An exposed strand edge surrounded by acidic side chains poses a double chemical problem. Its backbone offers hydrogen bonds only to a well-aligned partner, and its carboxylates, comfortable in water, need compensation for being covered. The target here, a Peptidase A2 domain-containing protein from candidate division MSBL1, presents such a site to an 81-residue minibinder.

Target sequence: MDYDKDYFSKKPAPFLEVEISDPKSIQTTSEDAILDSGSFISTIPPHIAEELPLTIRGNPIPIYGELKETVYVCLSFLEFSFYKRIALWKLPKGHAVIGRDILNELKVVLDGKNFNFEIIDC

Starting binder: QRITAAQRARFERRARAYEKLRPPEREMVLRREGRFIVVNITEPRDGRRPRRIRFQVEYDPERESIASALARLLAHVARLQ

Predicted starting complex, target first:
Amino acid sequence: MDYDKDYFSKKPAPFLEVEISDPKSIQTTSEDAILDSGSFISTIPPHIAEELPLTIRGNPIPIYGELKETVYVCLSFLEFSFYKRIALWKLPKGHAVIGRDILNELKVVLDGKNFNFEIIDC
Amino acid sequence: QRITAAQRARFERRARAYEKLRPPEREMVLRREGRFIVVNITEPRDGRRPRRIRFQVEYDPERESIASALARLLAHVARLQ
């Protein structure tokens, strides 16, 4: 899978398309997500949570000293699906983040020299 | 049971009426997928992947008509507009 080289940041980064749905799969929407081992939790833009028919809200959690709302969603990519409580975080380009809550369930190879990555089935 | 052309046209007309508050130029495809009736909406975006939105309802022909299932699906589309 190729890194994103020029849309989201000046430096190439590992992005892939994810699907985000409510837990009952009534509605699914797609978004670009960065693989970010520096984030302890996955996030989606708040506008996606406003669009989904979400009935379960989690307690807010602190991220960098700010309380962020949480939602329970299904986050899917490739052959994987993850039902997780994740945070709402607005980023300038409106992308999602795959953090360690999901990454720790995968084997991921980041090849920064060649600007590509692989997600290997565990 | 299949979705008729008339049912498809009526669904699309009603669903698009709710698009007044959303950006234009969306493609909409209504189909039956196994035990689901699904509408897939594709919205193009400049310089990045199209945004894909899917709504679905489970449909059991022993428990309801396809017209009833289409009405439930439309209600989901309308809720977000």

All structures and binding effects described here are computed estimates, and confirming them would take experiments.

At the start, the binder's third strand lies along the target's edge, with binder R52, R54 and Q56 pairing backbone to backbone with target S30, T28 and I26. In the preceding loop, binder R45 and R48 form salt bridges with target E31 and D32, and binder R49 also reaches D32. The binder's second helix and tail rest against target I26, E51 and P53. Each variant is made from, and compared with, the best design so far, called the reference.

True or false: the Q56D variant is predicted to outperform the reference in binding the target?

Result: False, it is predicted to underperform badly. Binder Q56, on the third strand, hydrogen-bonds to the backbone of target S25 and pairs with target I26. With aspartate, the binder cannot be placed reliably. A shorter side chain that donates no hydrogen bond and brings negative charge to an acidic target is a plausible cause.

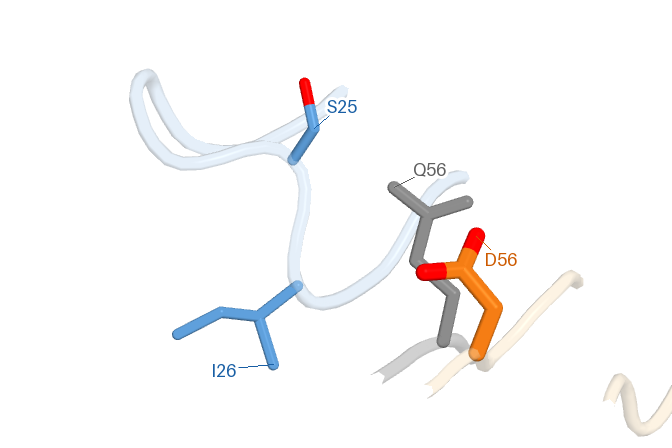
Q56D is shown beside target S25 and I26, with the old side chain gray, the new one orange and target residues blue. In every panel, a dashed line is a polar contact in that particular model; some don't hold up in repeat predictions, and the text doesn't count them.

Does D46P make this a better binder in the predictions?

Result: No, it is about the same. This binder loop position only grazes target Y7, as either aspartate or proline, so there is little contact to gain or lose. The starting design remains the reference.

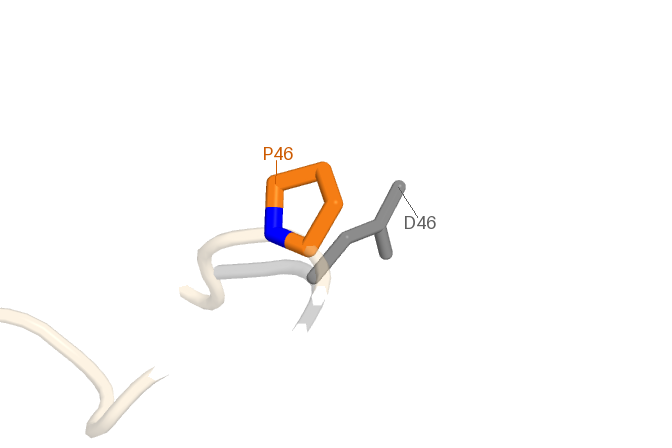
D46P is shown with no target residue close enough to draw.

Does Q56F strengthen or weaken the modelled complex?

Result: It is predicted to weaken it. Phenylalanine keeps the backbone pairing with target I26 and leans on target T28, but the hydrogen bond to target S25 disappears, as does the packing of binder R52 against target S30. The ring's new contact apparently fails to repay the loss of glutamine's polar amide.

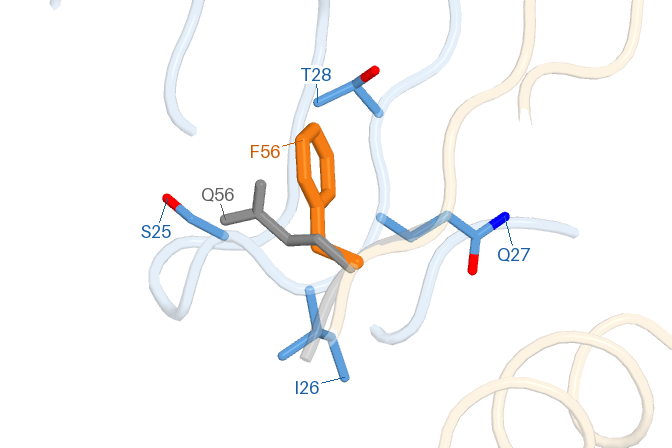
Q56F is shown with target S25, I26, Q27 and T28.

Do R48E, R52Y and R79L together do anything to predicted binding?

Result: Yes, they weaken predicted binding greatly, leaving no dependable bound arrangement. In the reference, binder R48 bridges to target E31 and D32, binder R52 bridges to target E17 and E19, and binder R79, on the second helix, hydrogen-bonds to the backbone of target E51. Removing these arginines and adding an acid probably spoils the charge match, though no single edit can be blamed.

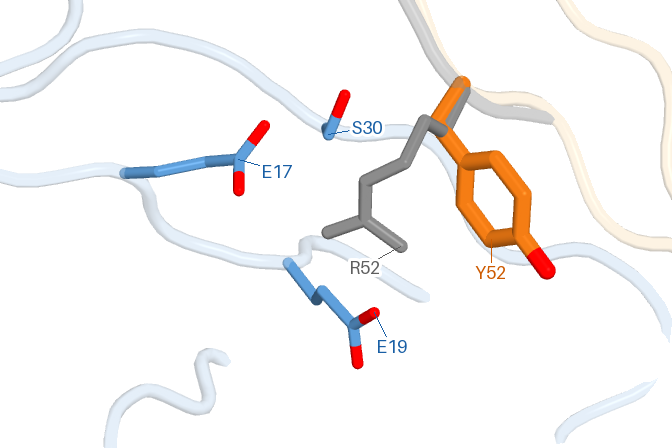
R52Y is shown near target E17, E19 and S30, with the variant laid onto the earlier design's pose.

Weaker or stronger: the binder with R48Q?

Result: Far weaker, by prediction. Besides its salt bridges, binder R48 lies against target Y7 and F8 and hydrogen-bonds to the backbone of target K93. With glutamine, no convincing complex emerges. Polarity alone seems insufficient where arginine supplies charge, reach and a flat surface suited to aromatic neighbours.

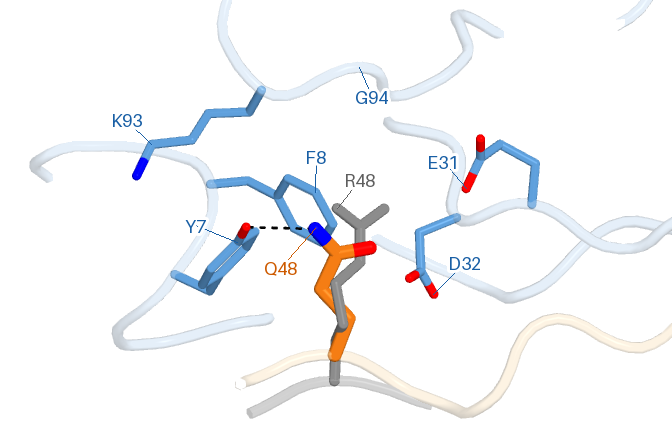
R48Q is shown among target Y7, F8, E31, D32, K93 and G94.

True or false: the variant with binder edits E19G, D46P and H76Y is expected to outperform the reference?

Result: True, it is predicted to bind better, and it becomes the reference with all three edits. On the second helix, binder H76 touches target I26, whereas the larger tyrosine meets target Q27 and P53. Binder R49 gains contact with target L16, and binder R51 loses its hydrogen bond to target T29. Binder Q56 trades its hydrogen bonds with target S25 and I26 for packing on I26 and a backbone bond to target Q27.

Tyrosine is a tempting explanation, since binder loop position 19 has no lasting target contact and D46P alone is neutral. Still, the edits arrive together, and removing acids or changing loop flexibility could also matter.

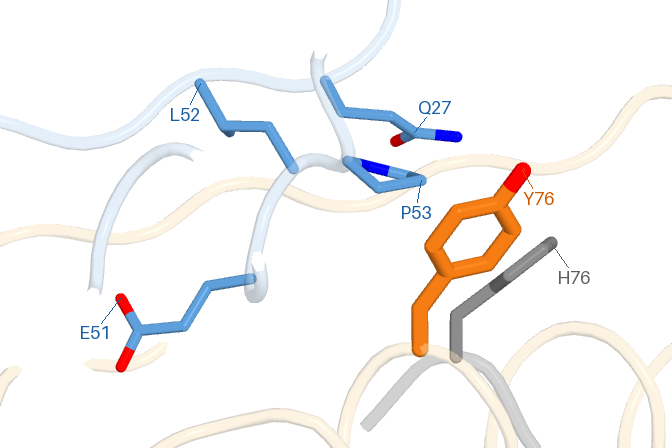
H76Y is shown with target Q27, E51, L52 and P53, with the old binder laid onto the new pose.

Does R51K make this a better binder?

Result: No, it is predicted to make a worse one. On the binder's third strand, lysine preserves the salt bridge to target E51, yet that glutamate loses its packing with binder R79 and its hydrogen bond with the backbone of binder Q81. Arginine's broader tip may hold the glutamate where these neighbours can reach it.

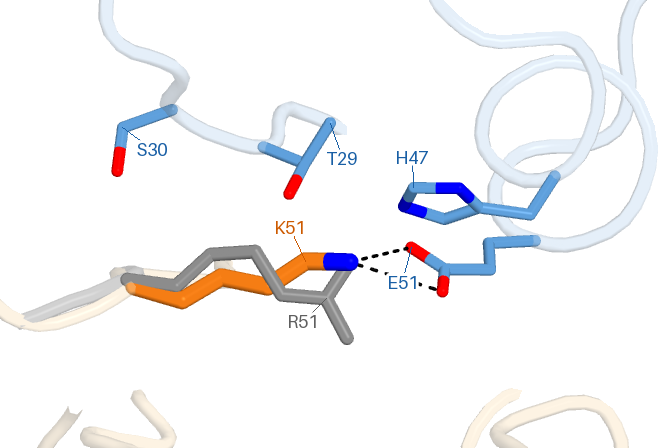
R51K is shown with target T29, S30, H47 and E51.

Does L80E strengthen or weaken the complex with the target?

Result: It weakens the modelled complex. Binder L80, in the tail, rests against target E51, while glutamate makes no lasting contact, plausibly because like charges repel. Elsewhere, binder Q56 and Y76 shift toward the starting pattern of contacts around target S25 and I26, and binder R49 leaves target L16.

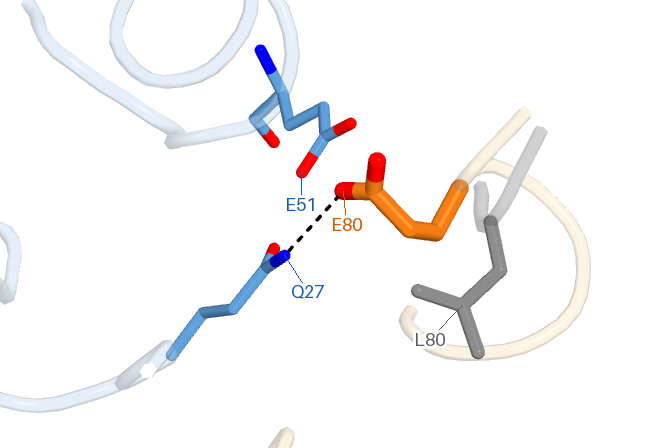
L80E is shown near target Q27 and E51, with the old binder laid onto the new pose.

Does R48S do anything to binding at all?

Result: Yes, it sharply weakens computed binding. Serine still touches target Y7, but the loop position loses its links to target F8, E31, D32 and K93, and binder R49 slips off target L16. A small, neutral side chain apparently cannot span the aromatic and acidic parts of this site.

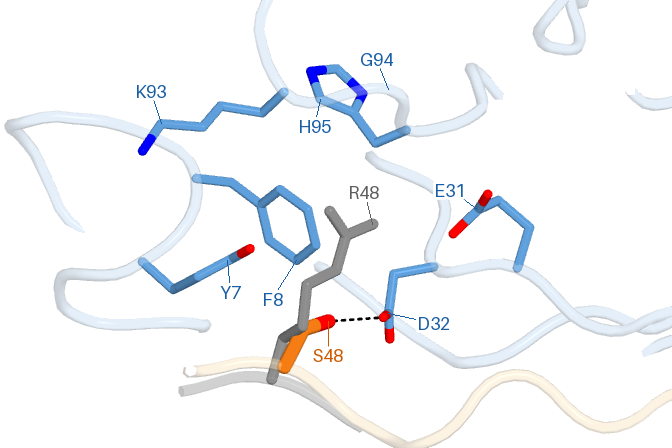
R48S is shown among target Y7, F8, E31, D32 and K93 through H95.

Weaker or stronger: the binder with F55I?

Result: Stronger, by prediction, so F55I joins the reference. Both side chains sit against target Q27 from the binder's third strand, and the differences lie nearby. Binder Q56 regains its hydrogen bonds with target S25 and I26 in place of the one to Q27, binder Y76 moves from target Q27 to I26, and binder R49 gives up target L16. Isoleucine is smaller and favors strand geometry, which may help the paired strands settle together.

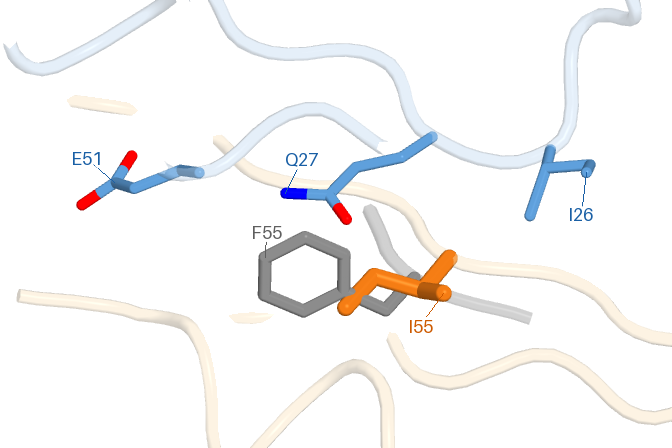
F55I is shown with target I26, Q27 and E51.

True or false: the variant with R51M, R52Q and L80V is predicted to outperform the reference?

Result: False, it is expected to fall far short, and its placement on the target is uncertain. Neutral side chains cannot replace the salt bridges from binder R51 to target E51 or from binder R52 to target E17 and E19. Valine also shortens the tail residue that rests on target E51. Lost charge is a likely cause, but the effects are not separated.

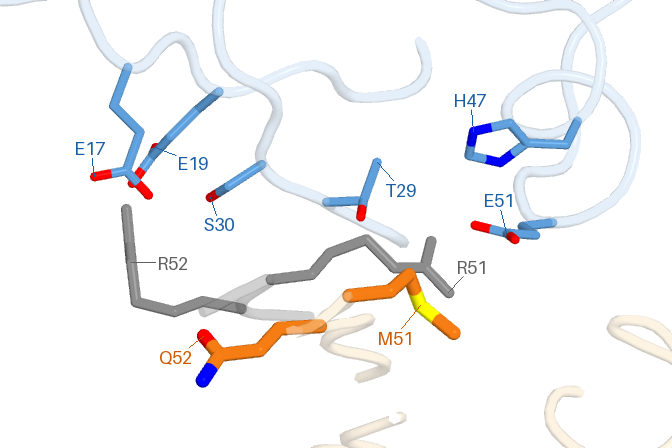
R52Q and R51M are shown with target E17, E19, T29, S30, H47 and E51.

Does R10A make this a better binder?

Result: No, predicted binding is essentially no different. Neither arginine nor alanine keeps contact with the target from this spot on the binder's first helix. This suggests that an arginine's value depends on where it sits, more than on its contribution to overall charge.

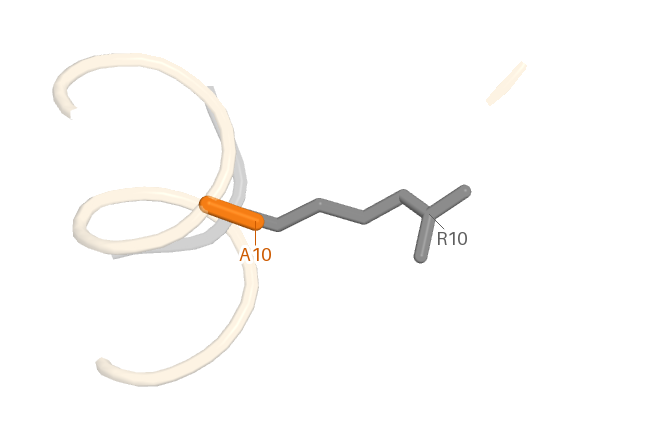
R10A is shown with no target residue within drawing range.

Do R45Q, P46A and L80F strengthen or weaken the complex?

Result: They are predicted to weaken it greatly. Binder Q45 loses arginine's salt bridges to target E31 and D32, while binder A46 still just brushes target Y7. Binder F80 stays against target E51, but the links from binder Y76 to target P53, binder R79 to target E50, and the backbone of binder Q81 to target E51 disappear. Both lost loop charge and extra bulk in the tail could contribute.

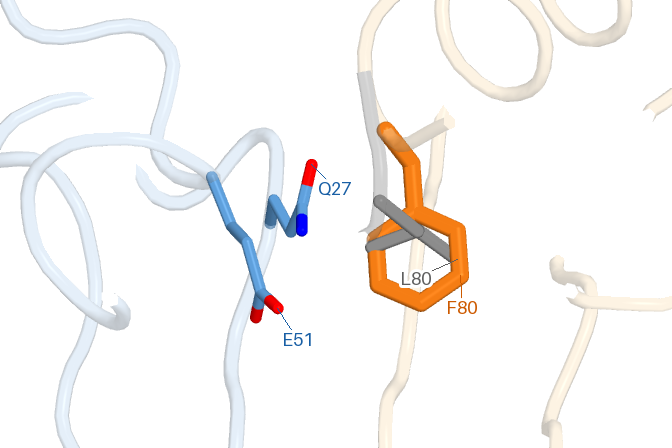
L80F is shown beside target Q27 and E51.

Does E62S do anything to binding at all?

Result: Not really, it is computed to be about neutral. This binder loop position has no persistent target contact before or after the edit, so removing its acid presumably relieves little repulsion.

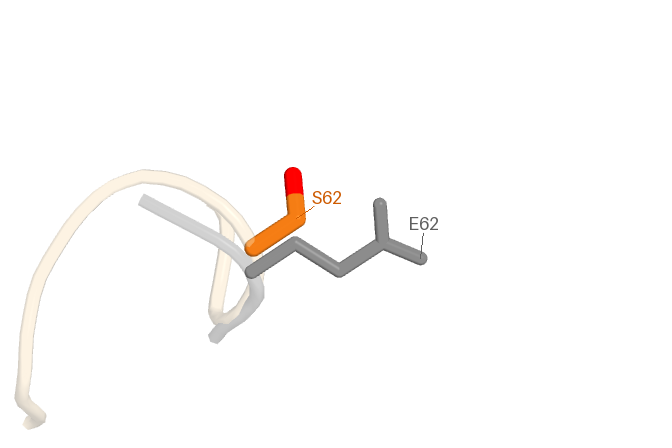
E62S is shown with no target residue near enough to include.

Weaker or stronger: the binder with E25N?

Result: Neither, as predicted binding stays about level. Binder E25 is another loop residue without a regular partner on the target, and asparagine finds none either. The reference keeps its glutamate.

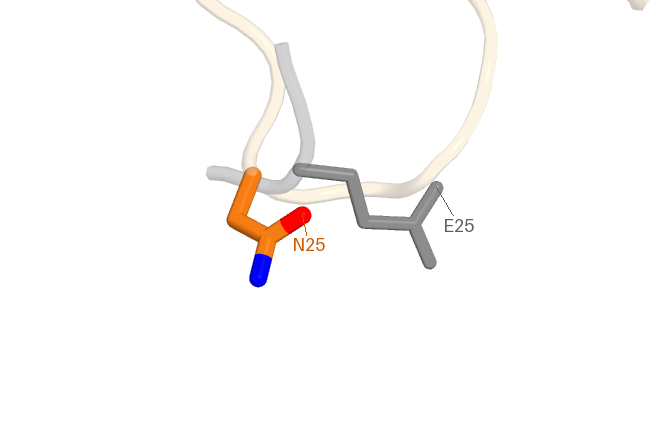
E25N is shown with no target residue close enough to appear.

True or false: the variant with A9E, E62S and A71D is expected to outperform the reference?

Result: False, the two are predicted to roughly tie. These positions, in the binder's first helix, a loop and its second helix, do not steadily engage the target in either design. Even against an acidic site, added acids seem tolerable outside the interface.

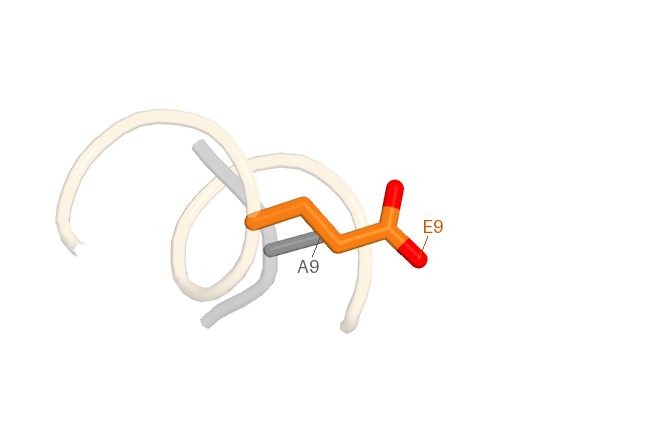
A9E is shown with no target residue close enough to draw.

Does R48D make this a better binder?

Result: No, a far worse one by prediction, with no trustworthy placement on the target. Aspartate would put negative charge where the binder's loop meets target E31 and D32, and it lacks arginine's reach toward target Y7, F8 and K93. Because neutral glutamine and serine also fare very poorly, losing arginine is probably damaging even without repulsion.

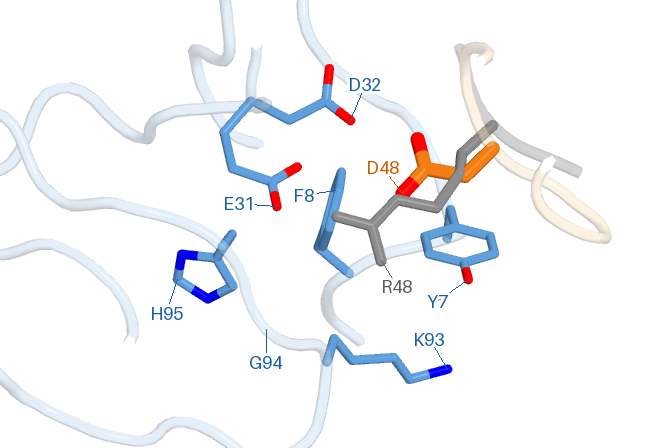
R48D is shown near target Y7, F8, E31, D32 and K93, with the variant laid onto the earlier design's pose.

Does R52I strengthen or weaken the complex with the target?

Result: It weakens the predicted complex. Isoleucine preserves the binder strand's backbone hydrogen bonds to target S30, but loses the packing there and the salt bridges to target E17 and E19. Binder Q81 also stops packing against target E51. A strand-friendly side chain seems not to be enough where there are acids to pair with.

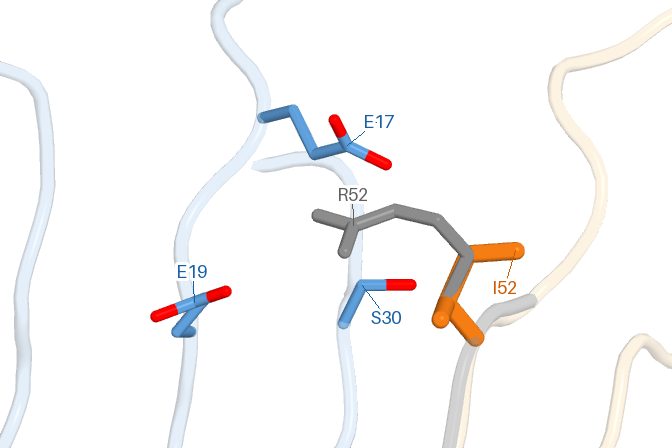
R52I is shown with target E17, E19 and S30.

Do R48K, R51D and Q81K together do anything to binding?

Result: Yes, they are expected to weaken it severely, and no reliable complex is found. Lysine at binder position 48 keeps the charge but lacks arginine's flat, hydrogen-bonding tip. Aspartate at binder position 51 would face the like-charged target E51, and the tail edit replaces a glutamine that hydrogen-bonds to target E50. Any of these could hurt, so the effect of R48K alone remains open.

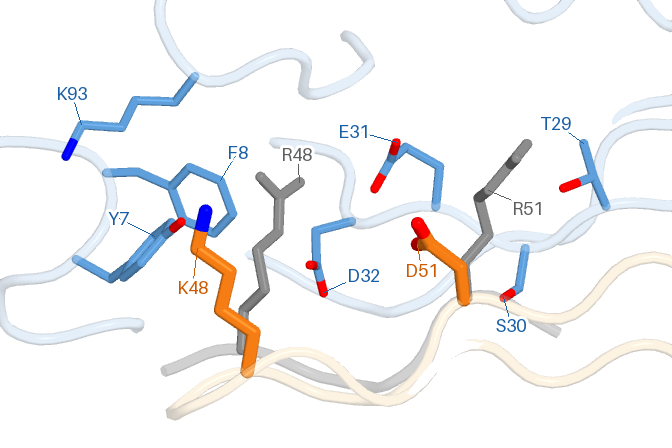
R48K and R51D are shown with target Y7, F8, T29 through D32 and K93, with the variant laid onto the earlier design's pose.

The best design overall carries the binder edits E19G, D46P, F55I and H76Y. It is predicted to bind far better than the start, and its interface is modelled with confidence.

Final binder: QRITAAQRARFERRARAYGKLRPPEREMVLRREGRFIVVNITEPRPGRRPRRIRIQVEYDPERESIASALARLLAYVARLQ

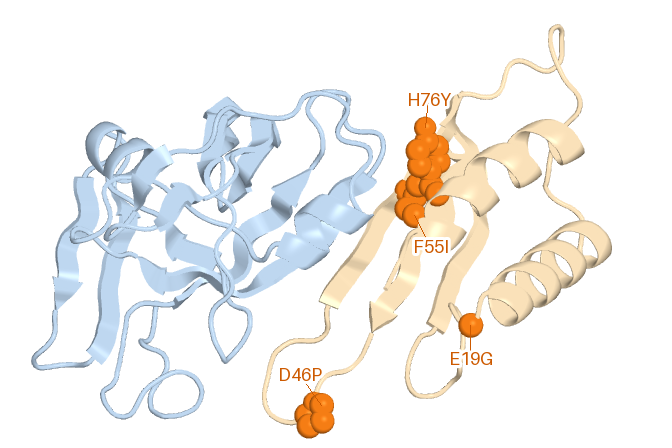
The whole final complex is shown with the target pale blue, the binder pale orange and the side chains that differ from the start as orange spheres.

Against this target, the predictions favor a paired strand supported by well-placed arginines. Binder R48 is the clearest requirement, joining target acids E31 and D32, the rings of Y7 and F8, and the backbone of K93. Binder R52 suits target E17 and E19, and binder R51 serves target E51 better than lysine does. Binder R45 and R49 add salt bridges, although neither is tested alone.

Along the strand, the predictions favor keeping the backbone pairing of binder positions 52, 54 and 56, with isoleucine over phenylalanine at 55 and hydrogen-bonding glutamine at 56. Toward the binder's end, the preferred design sets Y76 against target I26 and P53, though tyrosine's benefit is seen only alongside other edits. It also keeps nonpolar binder L80 against target E51, and binder R79 and Q81 hydrogen-bonded to target E50. The predictions argue against acids at binder positions 48, 56 and 80, phenylalanine at 56, and trading away the arginines that meet the target's acids. Changes of charge outside the interface, made on their own, are expected to do little.